The target was an OmpA family protein from bacteria.

Target sequence: MIVQQKGRIEALDSALKKKLLERVEELEKYASDFFGRLREVFANNPDIKVVGDRFVFQSEVLFASGEATLSAAGGGDLDKFAAVYRQLASRLPADLPVIIEVQGHTDRVPVRGRFPSNWELSTARAQQVVNYLIQQGIPPERLAAVGMAEYHPIDPADNAEAYRRNRRIELKITSR

Starting minibinder: MSEREEVLERMLKEFAKGLFLYTASGDRRKFDEYIEKVRRKIKDPEDRRDFEEMAELLIEKVFG

Predicted starting complex, target first:
């Protein structure tokens, strides 16, 4: 019987272990700089917040009621996000599978007008944000669009303030 | 890339997702929960053990 075996990571050649550790340091530094910079850029904007692993824009900032066309002000806020991404993109390892998942969310009020449901509205909004970010220089392979409709409220209360918080676009920095 | 290198790259990718959860929230528990979730999903016992060992090494570097 083999009495003891080294773990396969411990058995790695020391040069390879050093490379793994260096890459993790680079990843941690990039992530810290990226989120730190976003918080600085948006420090005085009450409509844009970092919540958990998400960067949150209120829908009223980005879109007219019931619509998926970005407003001029919404474009401006997305420009700031894209600028931070571009400033730090050269520091992102090319093989890091980081993506920005753009999620559309609504309140529970049924949509009226051109969209048949909050599924279509939230998805169209997410897609429009993705299209805009591509135009601003974020590589398409770094982006995904997701419609979540009304089923994932950040505030489940049944009042106007909760509904406003739930009407949002979330940019989730994650890995594919 | 060798099969071994592919496995290590997948593990680093999952660790990086955990780091983004931590840096986004400032909450070490979100990182720990994610890493445990990844560990439980690994089907091959040798790969699971490798992930545990790699995670311990990298955690010490980042948080130690």
């Amino acid at each position: 019987m083999i009495v003891q075996q080294k773990g396969r990571i411990e058995a790695l050649d020391s040069a390879l272990k050093k490379k793994l550790l260096e890459r993790v340091e680079e990843l941690e530094k990039y992530a810290s700089d990226f989120f730190g910079r976003l918080r600085e850029v948006f420090a005085n904007n009450p409509d844009i917040k970092v919540v958990g692993d998400r960067f949150v824009f209120q829908s009223e900032v980005l879109f007219a009621s019931g619509e998926a066309t970005l407003s001029a002000a919404g474009g401006g806020d997305l420009d700031k996000f894209a600028a931070v991404y571009r400033q730090l993109a050269s520091r992102l390892p090319a093989d890091l599978p980081v993506i920005i998942e753009v999620q559309g969310h609504t309140d529970r009020v049924p949509v009226r007008g051109r969209f048949p449901s909050n599924w279509e509205l939230s998805t169209a909004r997410a897609q429009q944000v993705v299209n805009y970010l591509i135009q601003q220089g974020i590589p398409p392979e770094r982006l995904a669009a997701v419609g979540m409709a009304e089923y994932h409220p950040i505030d489940p209360a049944d009042n106007a303030e909760a509904y406003r918080r739930n009407r949002r676009i979330e940019l989730k920095i994650t890995s594919r | 890339m060798s099969e071994r290198e592919e496995v290590l790259e997948r593990m680093l990718k999952e660790f990086a997702k955990g780091l983004f959860l931590y840096t986004a929230s400032g909450d070490r528990r979100k990182f720990d929960e994610y890493i445990e979730k990844v560990r439980r999903k690994i089907k091959d016992p040798e790969d699971r053990r490798d992930f545990e060992e790699m995670a311990e090494l990298l955690i010490e570097k980042v948080f130690g």

All structures here were modelled, and every statement about binding is a prediction drawn from those models rather than a measurement.

The first round put lysine in place of the binder's Glu53, and predicted affinity decreased. The glutamate had rested against the target's Gly7, Ile9 and Glu10 and hydrogen-bonded to the backbone from Arg8 to Glu10. With lysine, the binder could not be placed reliably. A positive charge near the target's Arg8 may have been unwelcome, though so uncertain a model could not establish that.

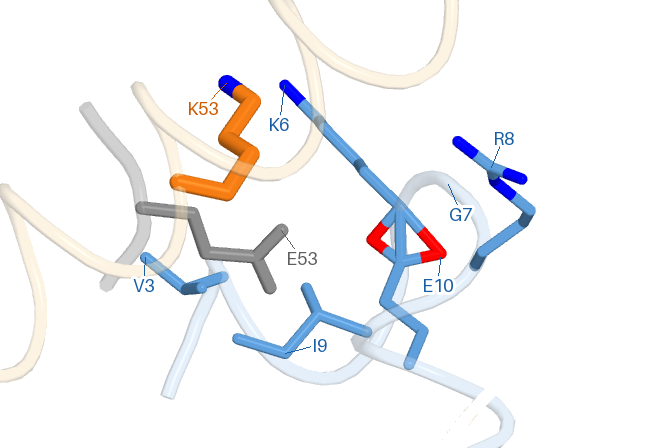
Lysine (orange) in place of the binder's Glu53 (gray), with target residues including Arg8, Ile9 and Glu10 in blue. Here and below, any dashes link polar atoms that lie close in one sampled model; the text counts only contacts that most of the models share.

Round two tried histidine in place of Thr23, on the binder's first helix, and predicted affinity increased. Threonine had touched only the target's Ala31. Histidine kept that contact, reached Ser32 and Phe35, and hydrogen-bonded to Glu28, while its backbone bonded to Arg39. A ring that offers both a flat surface and polar nitrogens probably suited this partly polar stretch of target helix. This design became the parent sequence, the basis for further substitutions.

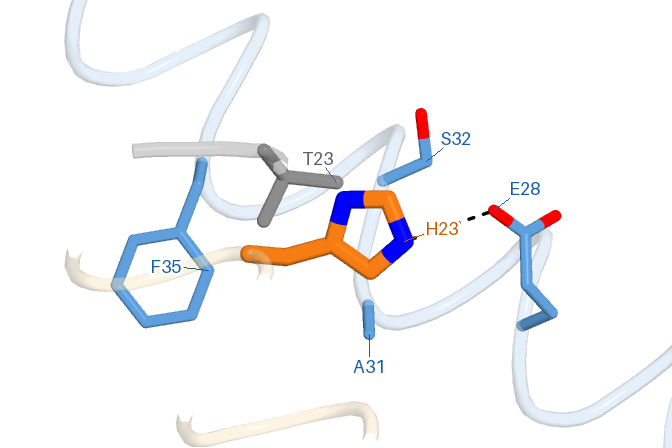
Histidine in place of Thr23, beside the target's Glu28, Ala31, Ser32 and Phe35.

Round three combined arginine in place of Lys17 with serine in place of His23. Predicted affinity fell. Arginine settled against the target's Pro97, which lysine had only grazed. Serine retained the contacts with the target's Ala31, Phe35 and Arg39 but lost Ser32 and the hydrogen bond to Glu28. Its short reach was a plausible cost, although the pairing left either substitution a suspect.

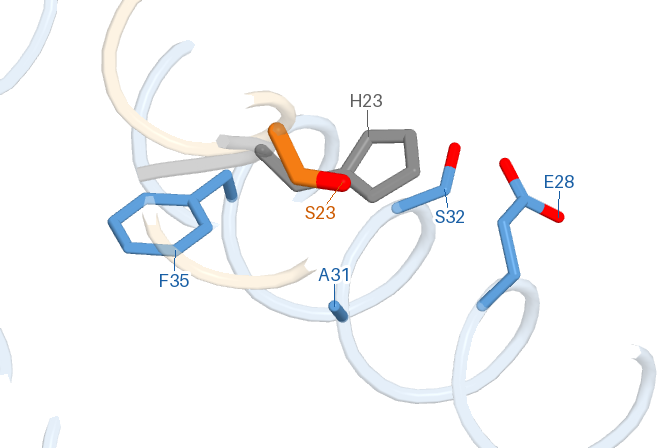
Serine in place of His23, with the target's Glu28, Ala31, Ser32 and Phe35.

With arginine in place of the binder's Lys13 in round four, predicted affinity held about level. Lysine had only brushed the target's Asp95, and arginine found no lasting partner, so one marginal positive side chain seemed as good as another. Elsewhere, the binder's Phe20 lost touch with the target's Phe34. The parent sequence was kept.

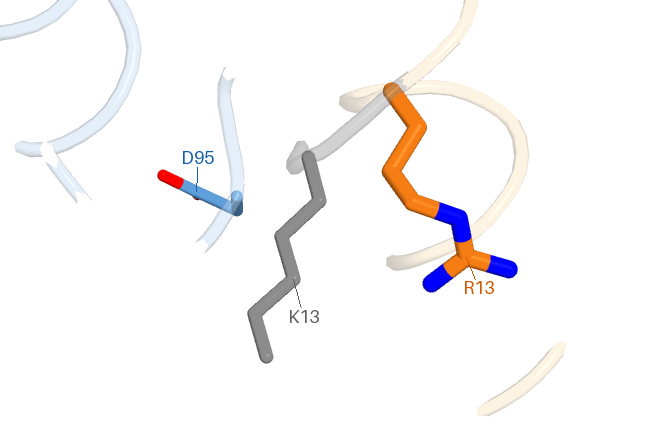
Arginine in place of Lys13, near the target's Asp95.

Tyrosine in place of the binder's Lys17, in round five, lowered predicted affinity. Where lysine had skimmed the target's Leu96 and Pro97, tyrosine lay against both, along with Val98 and Ser175, and hydrogen-bonded to Thr174 and Ser175. Contacts also shifted near the start of the helix, where the binder's Leu8 moved from the target's Leu12 to Leu16. The richer local contacts did not explain the decrease.

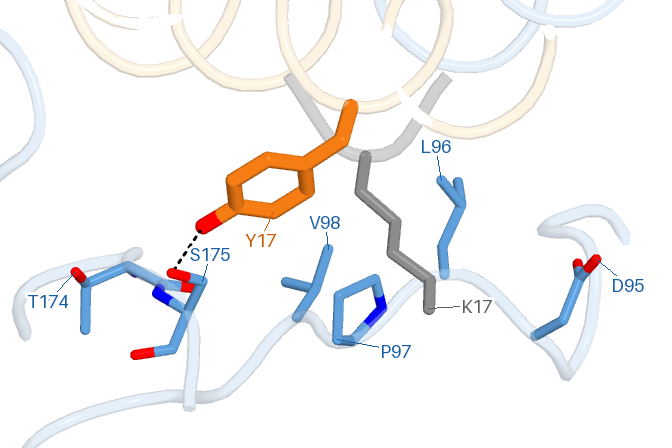
Tyrosine in place of Lys17, among the target's Leu96, Pro97, Val98, Thr174 and Ser175.

Round six placed tyrosine where the binder had Phe20, with little change in predicted affinity. Both rings nestled against the target's Phe35, Leu96 and Val98, and tyrosine exchanged Phe34 for Ala31 and Leu92. This hydrophobic patch apparently accepted either ring without rewarding the extra hydroxyl, and phenylalanine stayed.

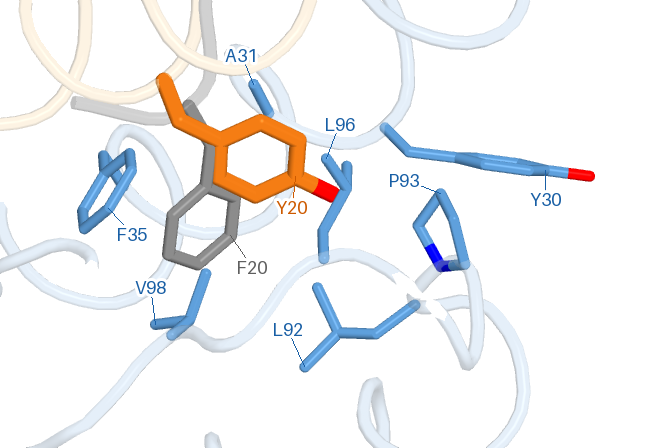
Tyrosine in place of Phe20, with the target's Ala31, Phe35, Leu92, Leu96 and Val98.

In round seven, aspartate in place of Glu5 and serine in place of Asp50 together decreased predicted affinity. The shorter side chain at position 5 kept only a faint contact with the target's Leu16. On the binder's third helix, Asp50 had touched the target's Ile9 and formed a salt bridge with Arg8, and serine did neither. Losing that charge pair may have mattered, but it was not tested alone.

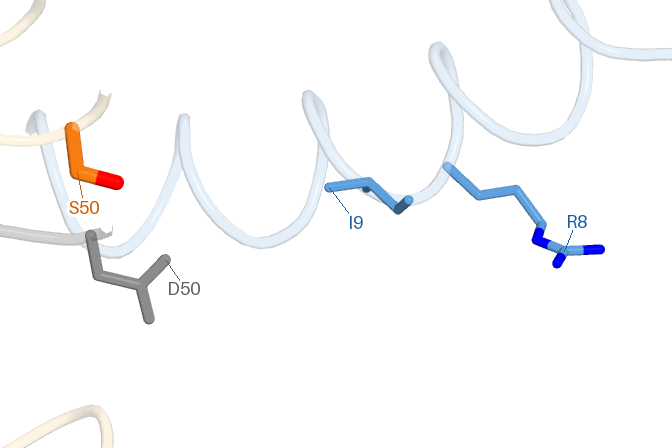
Serine in place of Asp50, near the target's Arg8 and Ile9.

Round eight paired aspartate in place of Ser25 with lysine in place of Glu53, and predicted affinity dropped. The binder's Asp25 leaned on the target's Gly52, in a loop that serine had hardly reached. Lys53 held none of the glutamate's contacts with the target's Gly7 to Glu10, and the binder's Asp50 slipped off Ile9. Since lysine had already fared poorly by itself, the result said little about Asp25.

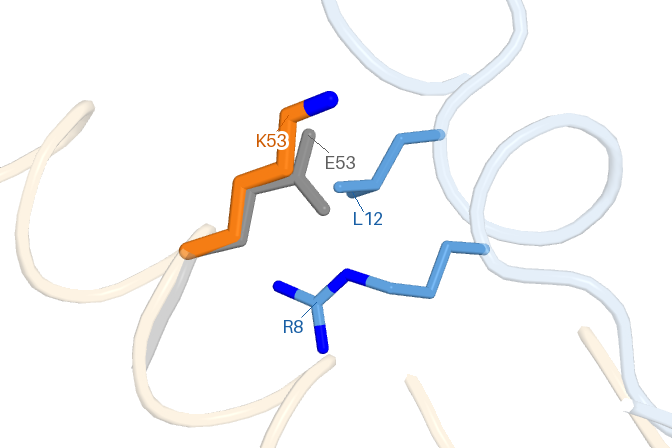
Lysine in place of Glu53, with the old binder overlaid on the new pose and the target's Arg8 and Leu12 drawn.

Valine in place of the binder's Ala24 came in round nine, and predicted affinity went down. Alanine had sat against the target's Phe35 with its backbone hydrogen-bonded to Arg39. Valine kept Phe35 and added Ile173, but the backbone bond disappeared, as did the packing of the binder's Lys61 against the target's Glu25. The branched side chain may have kept the helix from seating closely.

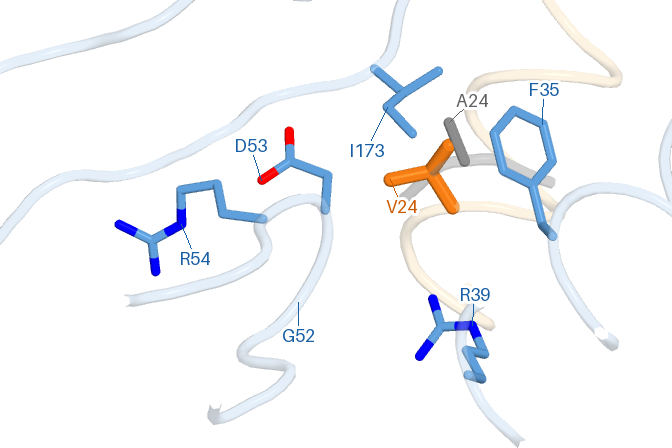
Valine in place of Ala24, surrounded by the target's Phe35, Arg39, Asp53 and Ile173.

Round ten introduced asparagine in place of His23 and phenylalanine in place of Val62. Predicted affinity was essentially unchanged. Asparagine preserved the hydrogen bond to the target's Glu28 but gave up Phe35. Phenylalanine, near the end of the binder's third helix, covered the target's Val24, Glu25 and Glu28, where valine had made only glancing contact. A loss and a gain may have cancelled, or both may have been neutral. Neither substitution was kept in this round.

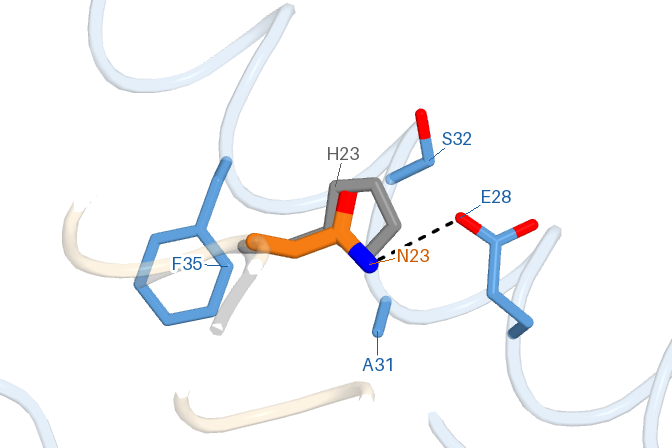
Asparagine in place of His23, facing the target's Glu28, Ala31, Ser32 and Phe35.

For round eleven, glutamate in place of the binder's Val62 brought a decrease in predicted affinity. Valine had lightly touched the target's Val24 and Glu28, whereas glutamate pressed against Glu28, bringing two negative charges together. Repulsion was the likely cause. The binder's Met54 also lost contact with the target's Leu20.

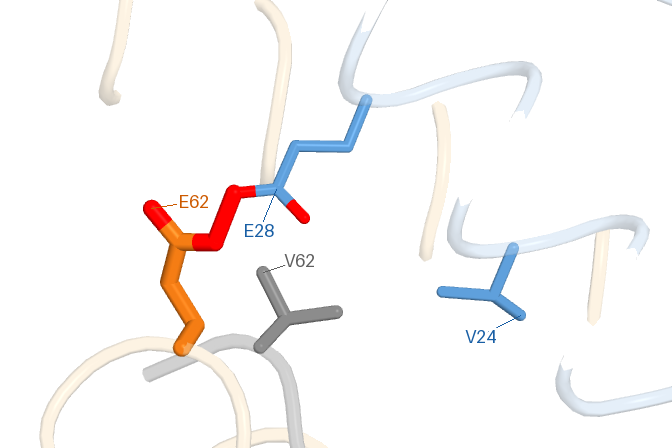
Glutamate in place of Val62, next to the target's Val24 and Glu28.

Round twelve used isoleucine in place of Leu8 and tyrosine in place of Leu19, and predicted affinity declined. Isoleucine met the target's Leu12 just as leucine had. Tyrosine kept the contact with the target's Glu28 and added Val24. These contacts offered no clear reason for the decline, and the two substitutions on the binder's first helix could not be judged separately.

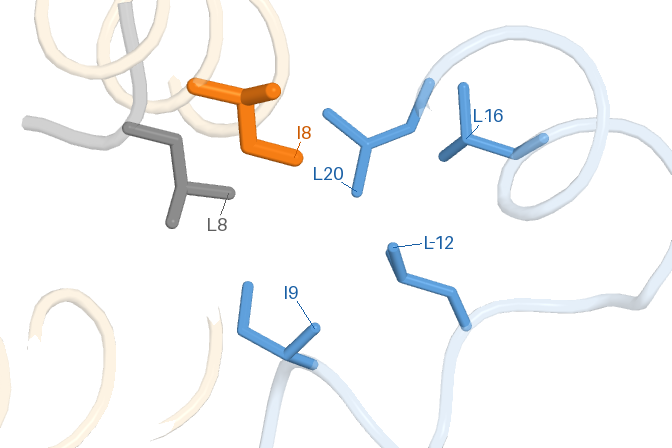
Isoleucine in place of Leu8, with the target's Ile9, Leu12, Leu16 and Leu20.

Round thirteen brought aspartate in place of Glu53 and phenylalanine in place of Val62. Predicted affinity rose, and both entered the parent sequence. Phenylalanine lay across the target's Glu25 and Glu28, giving them a broad, uncharged surface that valine had lacked. Aspartate made no stable target contact, so the glutamate's backbone hydrogen bonds were evidently dispensable here, and their loss alone was unlikely to explain the earlier results with lysine.

The binder's Arg4 also left the like-charged Arg8 of the target and formed a salt bridge with Asp13, though it now sat near the target's Lys17. Neither substitution could claim the improvement by itself.

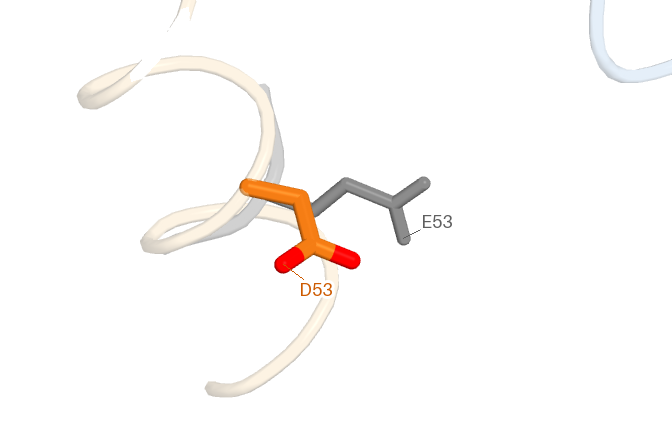
Aspartate in place of Glu53, with the old binder overlaid on the new pose and no target residue close enough to draw.

Leucine in place of the binder's Ala24, in round fourteen, decreased predicted affinity sharply. Alanine had touched the target's Phe35 while its backbone hydrogen-bonded to both Arg39 and the backbone of Asp53. With leucine, no trustworthy binding arrangement emerged. Taken with the valine result, this suggested that the helix approached the target too closely here to leave room for a larger side chain.

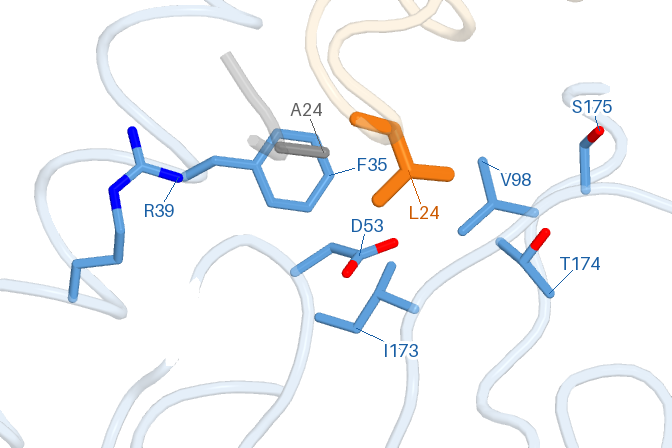
Leucine in place of Ala24, among the target's Phe35, Arg39, Asp53, Val98 and Ile173.

Round fifteen tested isoleucine in place of the binder's Met54, and predicted affinity stayed much the same. Methionine had rested on the target's Leu21, which the shorter isoleucine scarcely reached. That contact seemed to tolerate some loosening, and the parent sequence retained methionine.

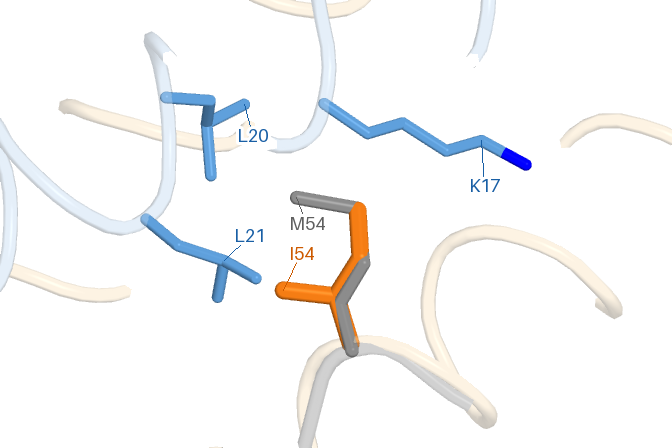
Isoleucine in place of Met54, near the target's Lys17, Leu20 and Leu21.

In round sixteen, lysine in place of the binder's Leu12 increased predicted affinity. Lysine kept all of leucine's contacts with the target's Leu20, Arg23 and Val24 and added a salt bridge to Asp95. Its hydrocarbon stem could apparently do leucine's job while its charged tip reached the acidic loop residue. The binder's Phe15 and Met54 also gained contact with the target's Leu20, although the binder's Asp50 came close to the like-charged Asp13. Lys12 was carried forward.

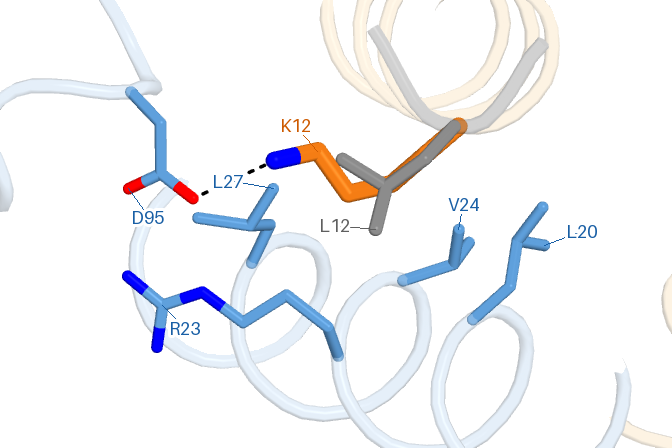
Lysine in place of Leu12, with the target's Leu20, Arg23, Val24, Leu27 and Asp95.

Arginine in place of Gly64, at the binder's C-terminus, left predicted affinity about where it was in round seventeen. Neither residue engaged the target consistently, so the added charge had no evident partner. Glycine remained.

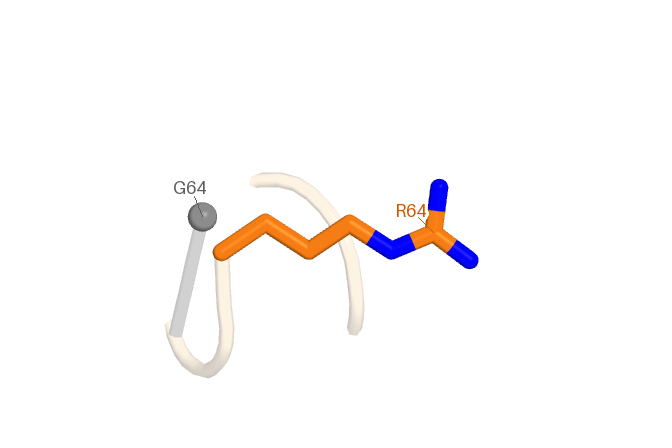
Arginine in place of Gly64, with no target residue near enough to be shown.

Round eighteen combined aspartate in place of Glu14 with methionine in place of Leu57, and predicted affinity increased. Position 14 had no regular target contact before or after. On the binder's third helix, the longer, more flexible methionine settled onto the target's Leu21, which leucine had only grazed, while the binder's Glu5 lost contact with the target's Leu16. Better hydrophobic packing was a reasonable explanation, though an indirect effect of Asp14 could not be excluded. Both were kept.

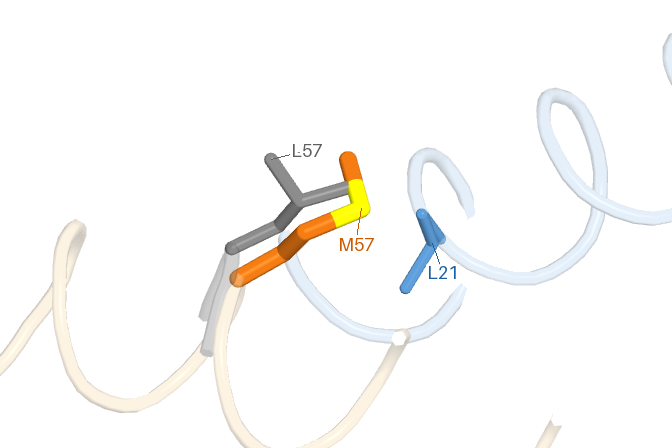
Methionine in place of Leu57, beside the target's Leu21.

That design was the best overall, with a confidently modelled interface and a large increase in predicted affinity over the start. It carried Lys12, Asp14, His23, Asp53, Met57 and Phe62.

Final sequence: MSEREEVLERMKKDFAKGLFLYHASGDRRKFDEYIEKVRRKIKDPEDRRDFEDMAEMLIEKFFG

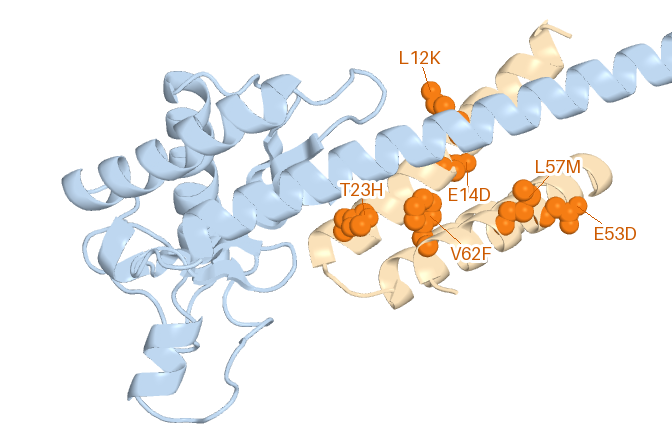
The whole final complex, with the target in pale blue, the binder in pale orange and the side chains that differ from the start as orange spheres.

For this target, the predictions favored two binder helices covering a largely hydrophobic surface. The binder's Leu8, Phe15, Ala16, Met54, Met57 and Leu58 lined the target helix from Leu16 to Leu27, while an aromatic ring at position 20 occupied the patch around the target's Phe35, Leu96 and Val98. Position 24 did best as alanine, small enough for its backbone to bond with the target's Arg39 and Asp53.

Around that core, the models preferred side chains that could both pack and make a polar interaction: lysine at 12 for the target's Asp95, and histidine at 23 for Glu28. The binder's Arg4, Asp50 and Lys61 supplied salt bridges to the target's Asp13, Lys17 and Glu25, respectively. Methionine at 57 and phenylalanine at 62 fitted well, though each was only ever introduced alongside another substitution.

The predictions argued against extra bulk at binder position 24, a negative charge at 62, lysine at 53 and tyrosine at 17. That tyrosine also showed that more contacts did not necessarily mean higher predicted affinity.